The target is DNA ligase (ATP) from an uncultured Sphingosinicella sp.

Target sequence: MISLNRTGCNRWVVLTRRYALKFPRPTSWRDFLVGLRNNLNEARDGNLSGRCPVIAKAPLGFAIVMPRARILTEIEFAGFDYHGFCREHKVQAEPKPDSFGVVAGRVVAVDYGW

Starting antibody Fv, with VH and VL each numbered sequentially: VH: QVQLKQSDAELVKPGASVKISCKASGYTFTDHKIHWVKQKPEQGLDWIGYINPENGKTKYNEKFKDKVTLTADKSSSTASMHLNSLTSEDSAVYFCKRNGALLDYWGQGTTLTVSS VL: DILMTQSHKFMSTSVGDRVSITCKASQDVGTEVAWYQQKPGRSPKVLIYSASYRYTGVPDRFTGSGSGTDFTLTISNVQSEDLTDYFCQQLYSYPDTFGVGTKLELK

Predicted complex (target, then binder):
Amino acid sequence: MISLNRTGCNRWVVLTRRYALKFPRPTSWRDFLVGLRNNLNEARDGNLSGRCPVIAKAPLGFAIVMPRARILTEIEFAGFDYHGFCREHKVQAEPKPDSFGVVAGRVVAVDYGW
Amino acid sequence: QVQLKQSDAELVKPGASVKISCKASGYTFTDHKIHWVKQKPEQGLDWIGYINPENGKTKYNEKFKDKVTLTADKSSSTASMHLNSLTSEDSAVYFCKRNGALLDYWGQGTTLTVSS
Amino acid sequence: DILMTQSHKFMSTSVGDRVSITCKASQDVGTEVAWYQQKPGRSPKVLIYSASYRYTGVPDRFTGSGSGTDFTLTISNVQSEDLTDYFCQQLYSYPDTFGVGTKLELK
């Protein structure tokens, strides 16, 4: 099953059963350039602890591929140690459920390149 | 519903040791760190450290490194704090806590009085 | 260690007023600040996380703001139950550190 998530400010996300593919949002030059930057930052940092890994990438930030994470529910996030997680992993993430997901039984940040 | 229940108040003599316990319920004990905080009367809070019940790993504030030992027992879902070589400066209320983004998870506090 | 300074140990106000409690970090902590309320004999309760996000059940009259080194907890339309102690905490780096508190008193 394939779906397109267009709710992000700077990127569109294509979701397959196993993968999330992230593309710069094409709606303006500013959004596009920020989307490129976010992809490049995630590709650079994708092997660091607490982050959803970047397993494939296109040149110049035109696309990245991550494993598909199950996004935290509101209830899961409410009990989640957000500050402790970000401090321990040195990761920048918004304090919202859709910034975090589960991959292989572990919580990871999914939007950390901004 | 998440609850942290701490052991009762303690009155002890200088030089002794004490164990303060914190029993967790309402969640999977090994999924979250347990933090410990000291509060003396009319003073601010001091962070003591945490324990990760999953693997037993700890982190201590250097101020407490030689005073405090943190443990966790998975089978009873209980975190414990051992304080050694007690002095009057150790008299305080001690809290255990589990952090959350939207929900408050503090134990009720355990008052320790060290008096000769 | 990161020092969290609350410049006023006591602040006087009236019911219905607006009051702002400040907290200054000794270095940049981003938005990694929480605010607590503590009533006598009780454990602290978290009001605000990530500098500006309210915890579940916290009334809308409590707002947090700030980033970097300067943080503010604002209480609009102060109620009698709000006349108690307030602490800030940085969660940016270990060890966690707390402000010494500000006691909000009636007039």

All structures and outcomes here are computer predictions, not measurements.

What happens with glutamate in place of VH Tyr105 and valine in place of VL Thr31? The tyrosine only grazes target Gly79, and the threonine target His83. The pair underperforms the starting design in silico by a wide margin and is dropped. No reliable binding arrangement emerges, and such faint original contacts do not explain the loss.

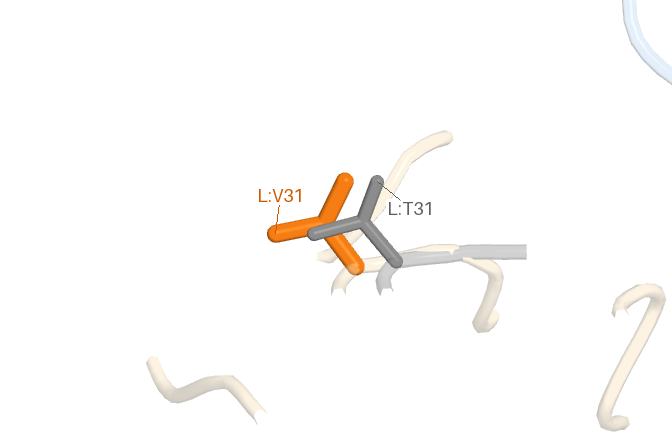
Valine in place of VL Thr31, with the old side chain gray and the new one orange; target residues, blue in close-ups, are too distant to appear here. Here and below, any dashes link polar atoms that lie close in one sampled model; the text goes by what most predictions agree on, which may be fewer bonds.

What about glutamate in place of VL Ser93, which just brushes target Arg87? This trial comes out about level with the start, so serine stays. Opposite charges might suggest a salt bridge, but the glutamate also makes only glancing contact with the arginine.

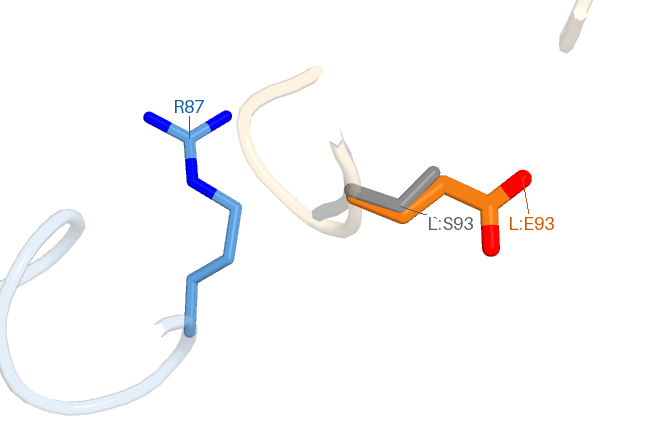
Glutamate in place of VL Ser93, with target Arg87.

How does the design fare with glutamate in place of VH Leu103 and tryptophan in place of VL Tyr94? The leucine rests against target Ala78 and the tyrosine against target Arg87. It roughly matches the start, and neither mutation is kept. Both new residues preserve that packing, and Glu103 shows a backbone-to-backbone hydrogen bond with Ala78, with no evident net benefit.

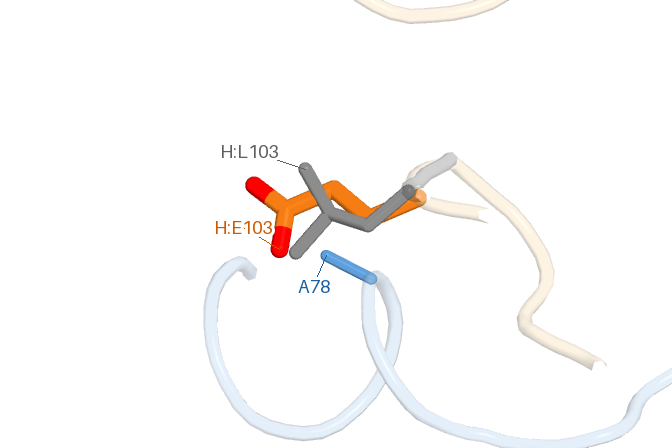
Glutamate in place of VH Leu103, with target Ala78.

What follows from serine in place of VH Asn99, a CDR-H3 residue lying against target Asp81? The variant underperforms the start in silico. It cannot be placed on the target with confidence, so the idea that serine is too short to keep this contact remains a guess.

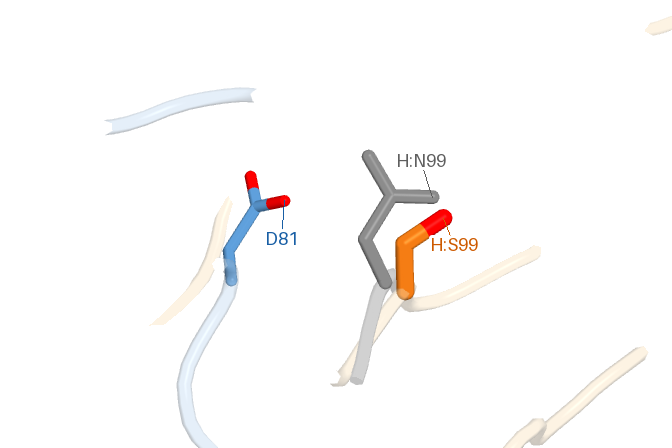
Serine in place of VH Asn99, with target Asp81.

And glutamine in place of VH Leu102, in the same loop? The leucine lies against target Phe77 and Ala78, and its backbone hydrogen-bonds to that of Ala78. Glutamine outperforms leucine in silico, making this the best design so far. The contacts are unchanged and do not explain the gain, though a polar side chain may be more comfortable if the position is partly exposed to water.

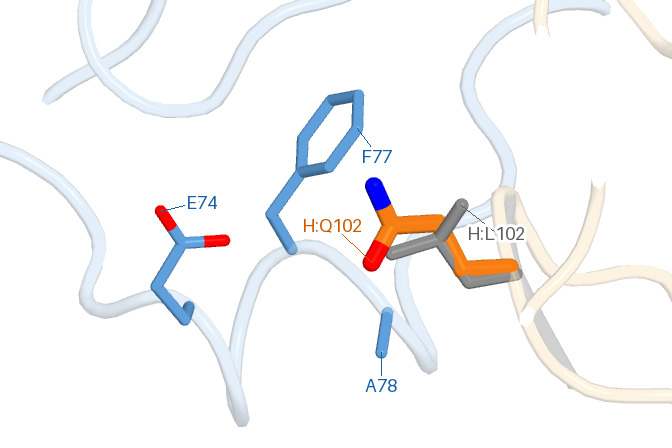
Glutamine in place of VH Leu102, with target Glu74, Phe77 and Ala78.

With VH Gln102 carried forward, what do leucine in place of VH Asn99 and tyrosine in place of VH Gly100 do? The asparagine meets target Asp81, while the glycine skims target Ala78, Gly79 and Phe80. In silico, the pair falls far short of the best design so far. No dependable complex is predicted. A ring replacing glycine could crowd the loop, but this trial cannot separate the two mutations.

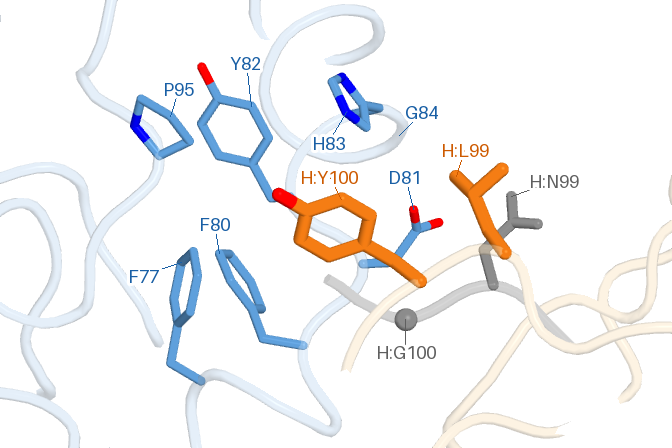
Leucine in place of VH Asn99 and tyrosine in place of VH Gly100, with target residues including Phe77, Phe80, Asp81 and Tyr82.

What would you expect from aspartate in place of VL Ser50? This CDR-L2 serine touches target Pro95 and hydrogen-bonds through its backbone to target His83. The mutation underperforms in silico and is set aside. Aspartate keeps the hydrogen bond but leans on target Tyr82 instead of Pro95, so the cost may lie in the lost proline contact or the added charge.

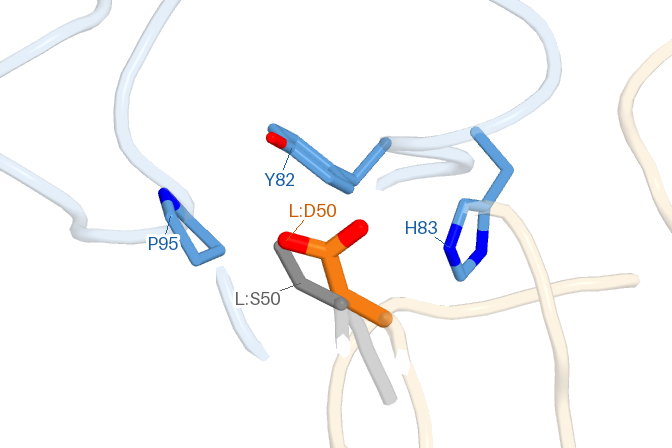
Aspartate in place of VL Ser50, with target Tyr82, His83 and Pro95.

How about tryptophan in place of VL Leu91? This CDR-L3 leucine sits against target His83, with a hydrogen bond from its backbone to target Arg87. Tryptophan underperforms leucine in silico. It keeps both contacts and reaches target Tyr82, and VL Tyr49 now touches His83. However, VL Glu32 loses its packing and hydrogen bond with His83, and VL Ser50 loses its hydrogen bond there too. The large ring seems to cost its neighbours more than it adds.

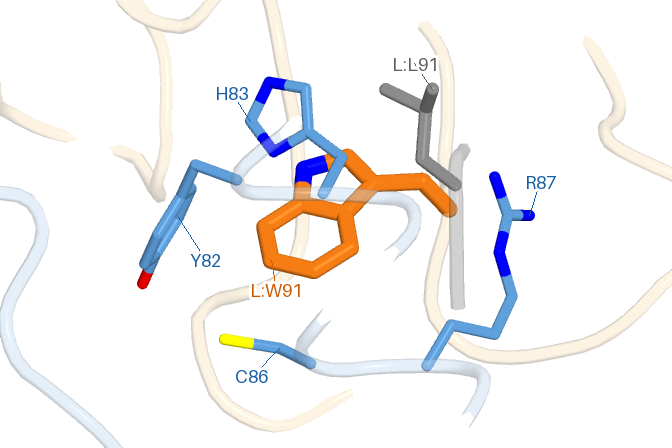
Tryptophan in place of VL Leu91, with target Tyr82, His83, Cys86 and Arg87.

What does phenylalanine in place of VH Gly100 do alone? The glycine makes only light contact with target Ala78, Gly79 and Phe80. The variant greatly underperforms in silico, and its placement is uncertain. A change here is therefore enough to do harm, probably because the loop needs glycine's small size or backbone freedom.

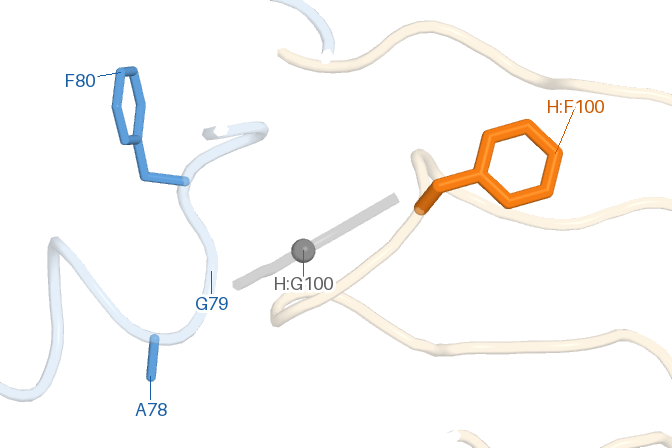
Phenylalanine in place of VH Gly100, overlaid on the earlier design's pose, with target Ala78, Gly79 and Phe80.

What comes of glutamine in place of VH Asn99, lengthening the amide side chain that lies against target Asp81? It underperforms the best design so far in silico. Glutamine keeps the packing and adds a hydrogen bond to Asp81, but VL pays a price: Glu32 stops packing against target His83, Ser50 loses its hydrogen bond to that histidine, and Tyr49 loses one to the backbone of target Pro95. The extra length may shift how the whole antibody sits.

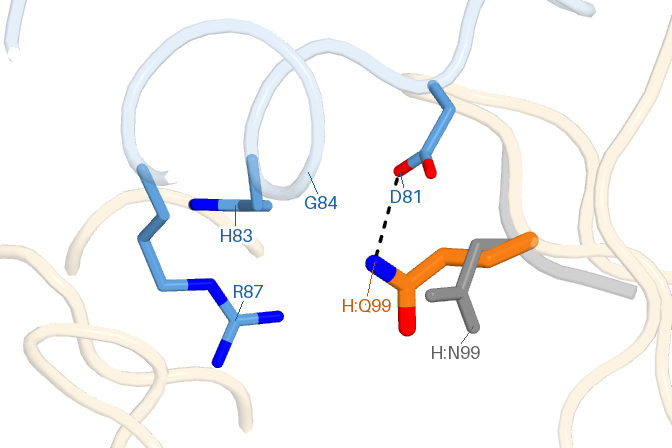
Glutamine in place of VH Asn99, with target Asp81, His83, Gly84 and Arg87.

Where do proline in place of VH Leu103 and phenylalanine in place of VL Leu91 lead? The first leucine contacts target Ala78, the second target His83 and Arg87. Together the mutations underperform heavily in silico, leaving no trustworthy structure to inspect. Proline restricts the backbone and removes its hydrogen-bond donor, while phenylalanine adds bulk, and either could be responsible.

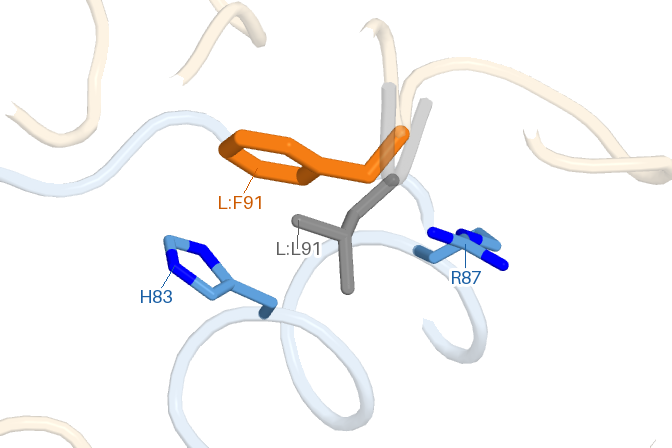
Phenylalanine in place of VL Leu91, with target His83 and Arg87.

What of leucine in place of VH Gly100, together with glutamine in place of VL Tyr53? The glycine grazes target Ala78 through Phe80, and the tyrosine rests on target Pro95. This trial underperforms by a large margin in silico. The binding geometry is unresolved. Losing glycine is a plausible cause, given the phenylalanine result there, though removing the ring from Pro95 may contribute.

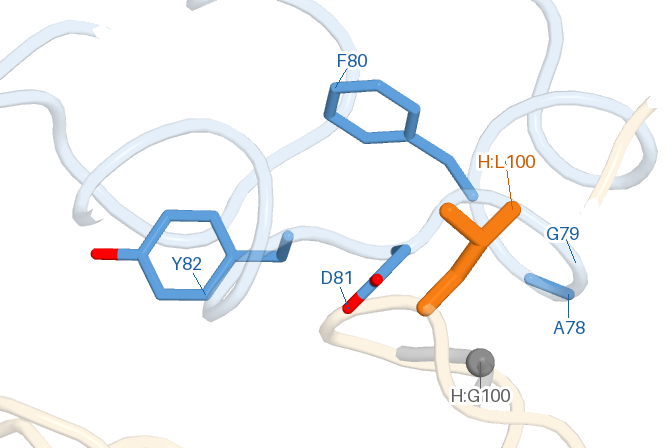
Leucine in place of VH Gly100, overlaid on the earlier design's pose, with target Ala78 through Tyr82.

How does asparagine in place of VL Tyr94, whose side chain lies against target Arg87, compare? It underperforms in silico, so tyrosine stays. Asparagine hardly reaches the arginine. Since tryptophan kept this packing in an earlier, neutral pair, a broad aromatic surface is probably what suits the position.

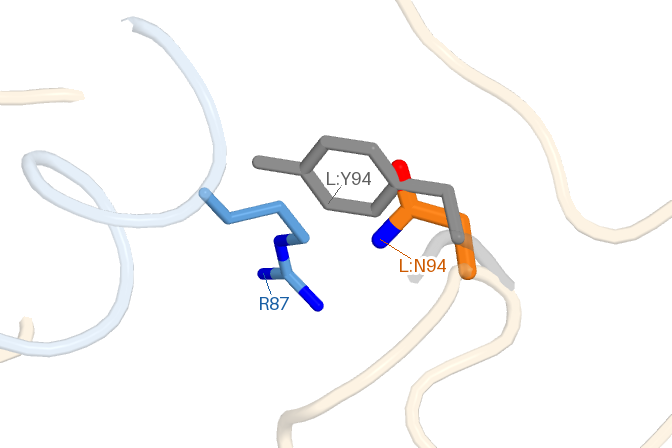
Asparagine in place of VL Tyr94, with target Arg87.

What is the effect of histidine in place of VL Glu32? This CDR-L1 glutamate both touches and hydrogen-bonds to target His83. The variant outperforms the best design so far in silico, and VL His32 is carried forward alongside VH Gln102. Histidine retains both interactions and also lies against target Tyr82 and Cys86. Its ring likely covers more of this helix while still offering a polar partner.

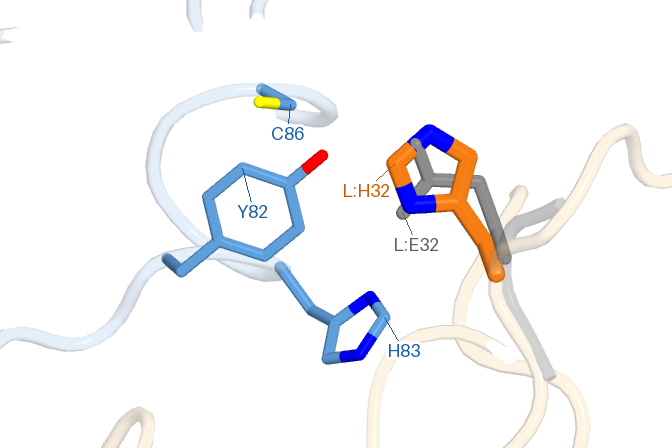
Histidine in place of VL Glu32, with target Tyr82, His83 and Cys86.

And arginine in place of VL Leu91, the residue that meets target His83 and bonds through its backbone to target Arg87? In silico, it underperforms severely. Both contacts survive, so they do not account for the drop. A positive charge close to Arg87 may be unfavourable, as may the greater length.

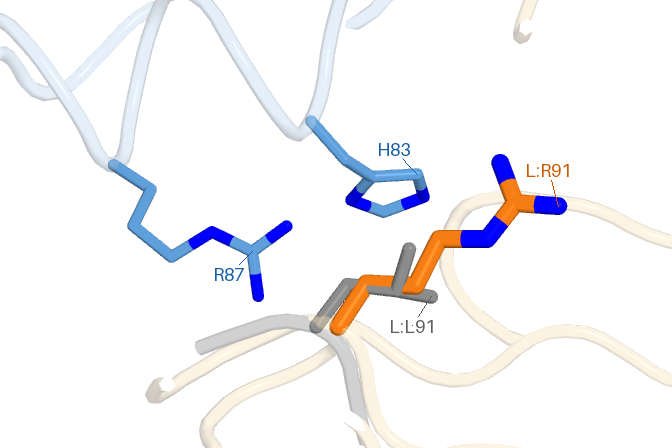
Arginine in place of VL Leu91, with target His83 and Arg87.

What happens with arginine in place of VH Gly100, which now lightly brushes target Ala78 through Asp81? The design greatly underperforms in silico. Arginine presses against target Ala78 and Gly79 and hydrogen-bonds to the Ala78 backbone, and VL Tyr94 gains a hydrogen bond to target Arg87. Yet VH Arg98 and Leu103 lose their hydrogen bonds to the target backbone, and VH Asn99 leaves Asp81. Making room for the side chain apparently unseats the surrounding loop.

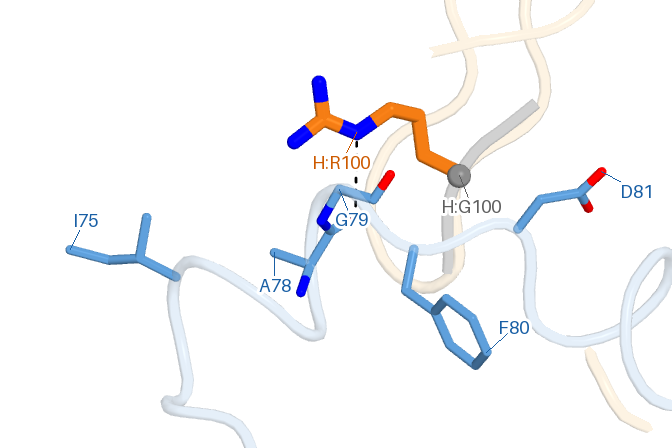
Arginine in place of VH Gly100, with target Ile75 and Ala78 through Asp81.

What would you predict for tyrosine in place of VH Asn99 and tryptophan in place of VL Tyr53? The old residues rest on target Asp81 and Pro95, respectively. The result is about even with the best design so far, and neither mutation is adopted. Both contacts persist, and tryptophan also reaches target Lys96. VH position 99 can thus hold a large residue in this pairing, although a gain and a loss could be cancelling.

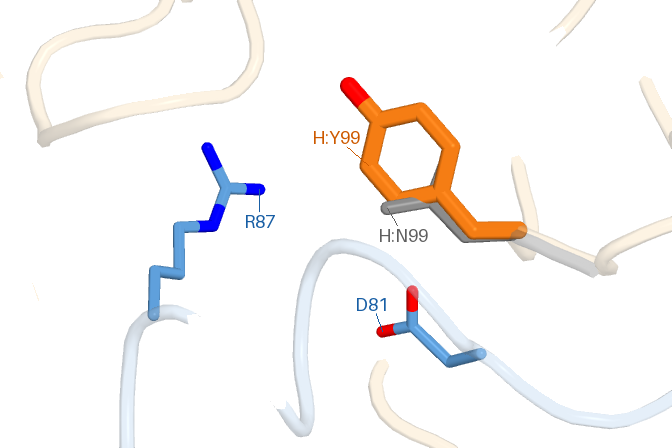
Tyrosine in place of VH Asn99, with target Asp81 and Arg87.

How do glutamate in place of VH Asp104 and lysine in place of VL Gly30 fare? Neither original residue has a consistent contact with the target. The pair outperforms the best design so far in silico, and both are kept. The new residues make no lasting target contact either, and VH Arg98 loses its hydrogen bond to the backbone of target Gly79, so contacts leave the gain unexplained. Loop shape or overall charge may matter, but neither mutation can be credited alone.

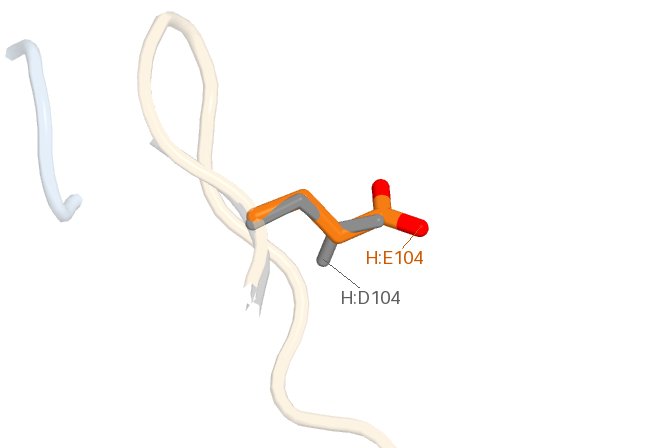
Glutamate in place of VH Asp104, with no target residue near enough to draw.

The overall best design carries VH Gln102 and Glu104 with VL Lys30 and His32. It far outperforms the start in silico, and its interface is predicted with moderate confidence.

Final sequence: VH: QVQLKQSDAELVKPGASVKISCKASGYTFTDHKIHWVKQKPEQGLDWIGYINPENGKTKYNEKFKDKVTLTADKSSSTASMHLNSLTSEDSAVYFCKRNGAQLEYWGQGTTLTVSS VL: DILMTQSHKFMSTSVGDRVSITCKASQDVKTHVAWYQQKPGRSPKVLIYSASYRYTGVPDRFTGSGSGTDFTLTISNVQSEDLTDYFCQQLYSYPDTFGVGTKLELK

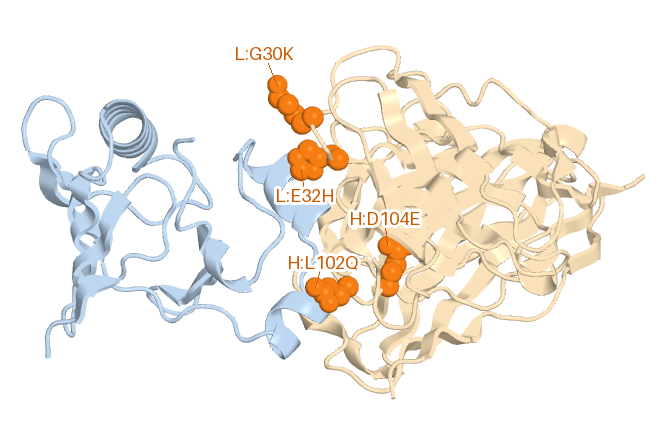
The whole final complex, with the target pale blue, the binder pale orange and the side chains that differ from the start as orange spheres.

What, then, does this target want from a binder? The predictions favour a CDR-H3 whose backbone, at VH Ala101, Gln102 and Leu103, hydrogen-bonds to the target backbone around Ala78 and Phe80. They favour glycine at VH 100, glutamine over leucine at VH 102, and asparagine over serine or glutamine at VH 99, beside target Asp81.

In VL, they favour histidine at 32 and leucine at 91 around target His83, serine over aspartate at 50, and an aromatic ring at 94 against target Arg87. The modelled interface also has VL Tyr49 and Tyr53 on target Pro95, a salt bridge from VL Asp96 to target Arg87, and VH Lys33 and Tyr50 engaging target Glu88, though no trial isolates these. VH Glu104 and VL Lys30 are favoured as a pair.

The predictions argue against bulky side chains at VH 100, larger or positively charged ones at VL 91, and new contacts that come at the expense of those that neighbouring residues already make.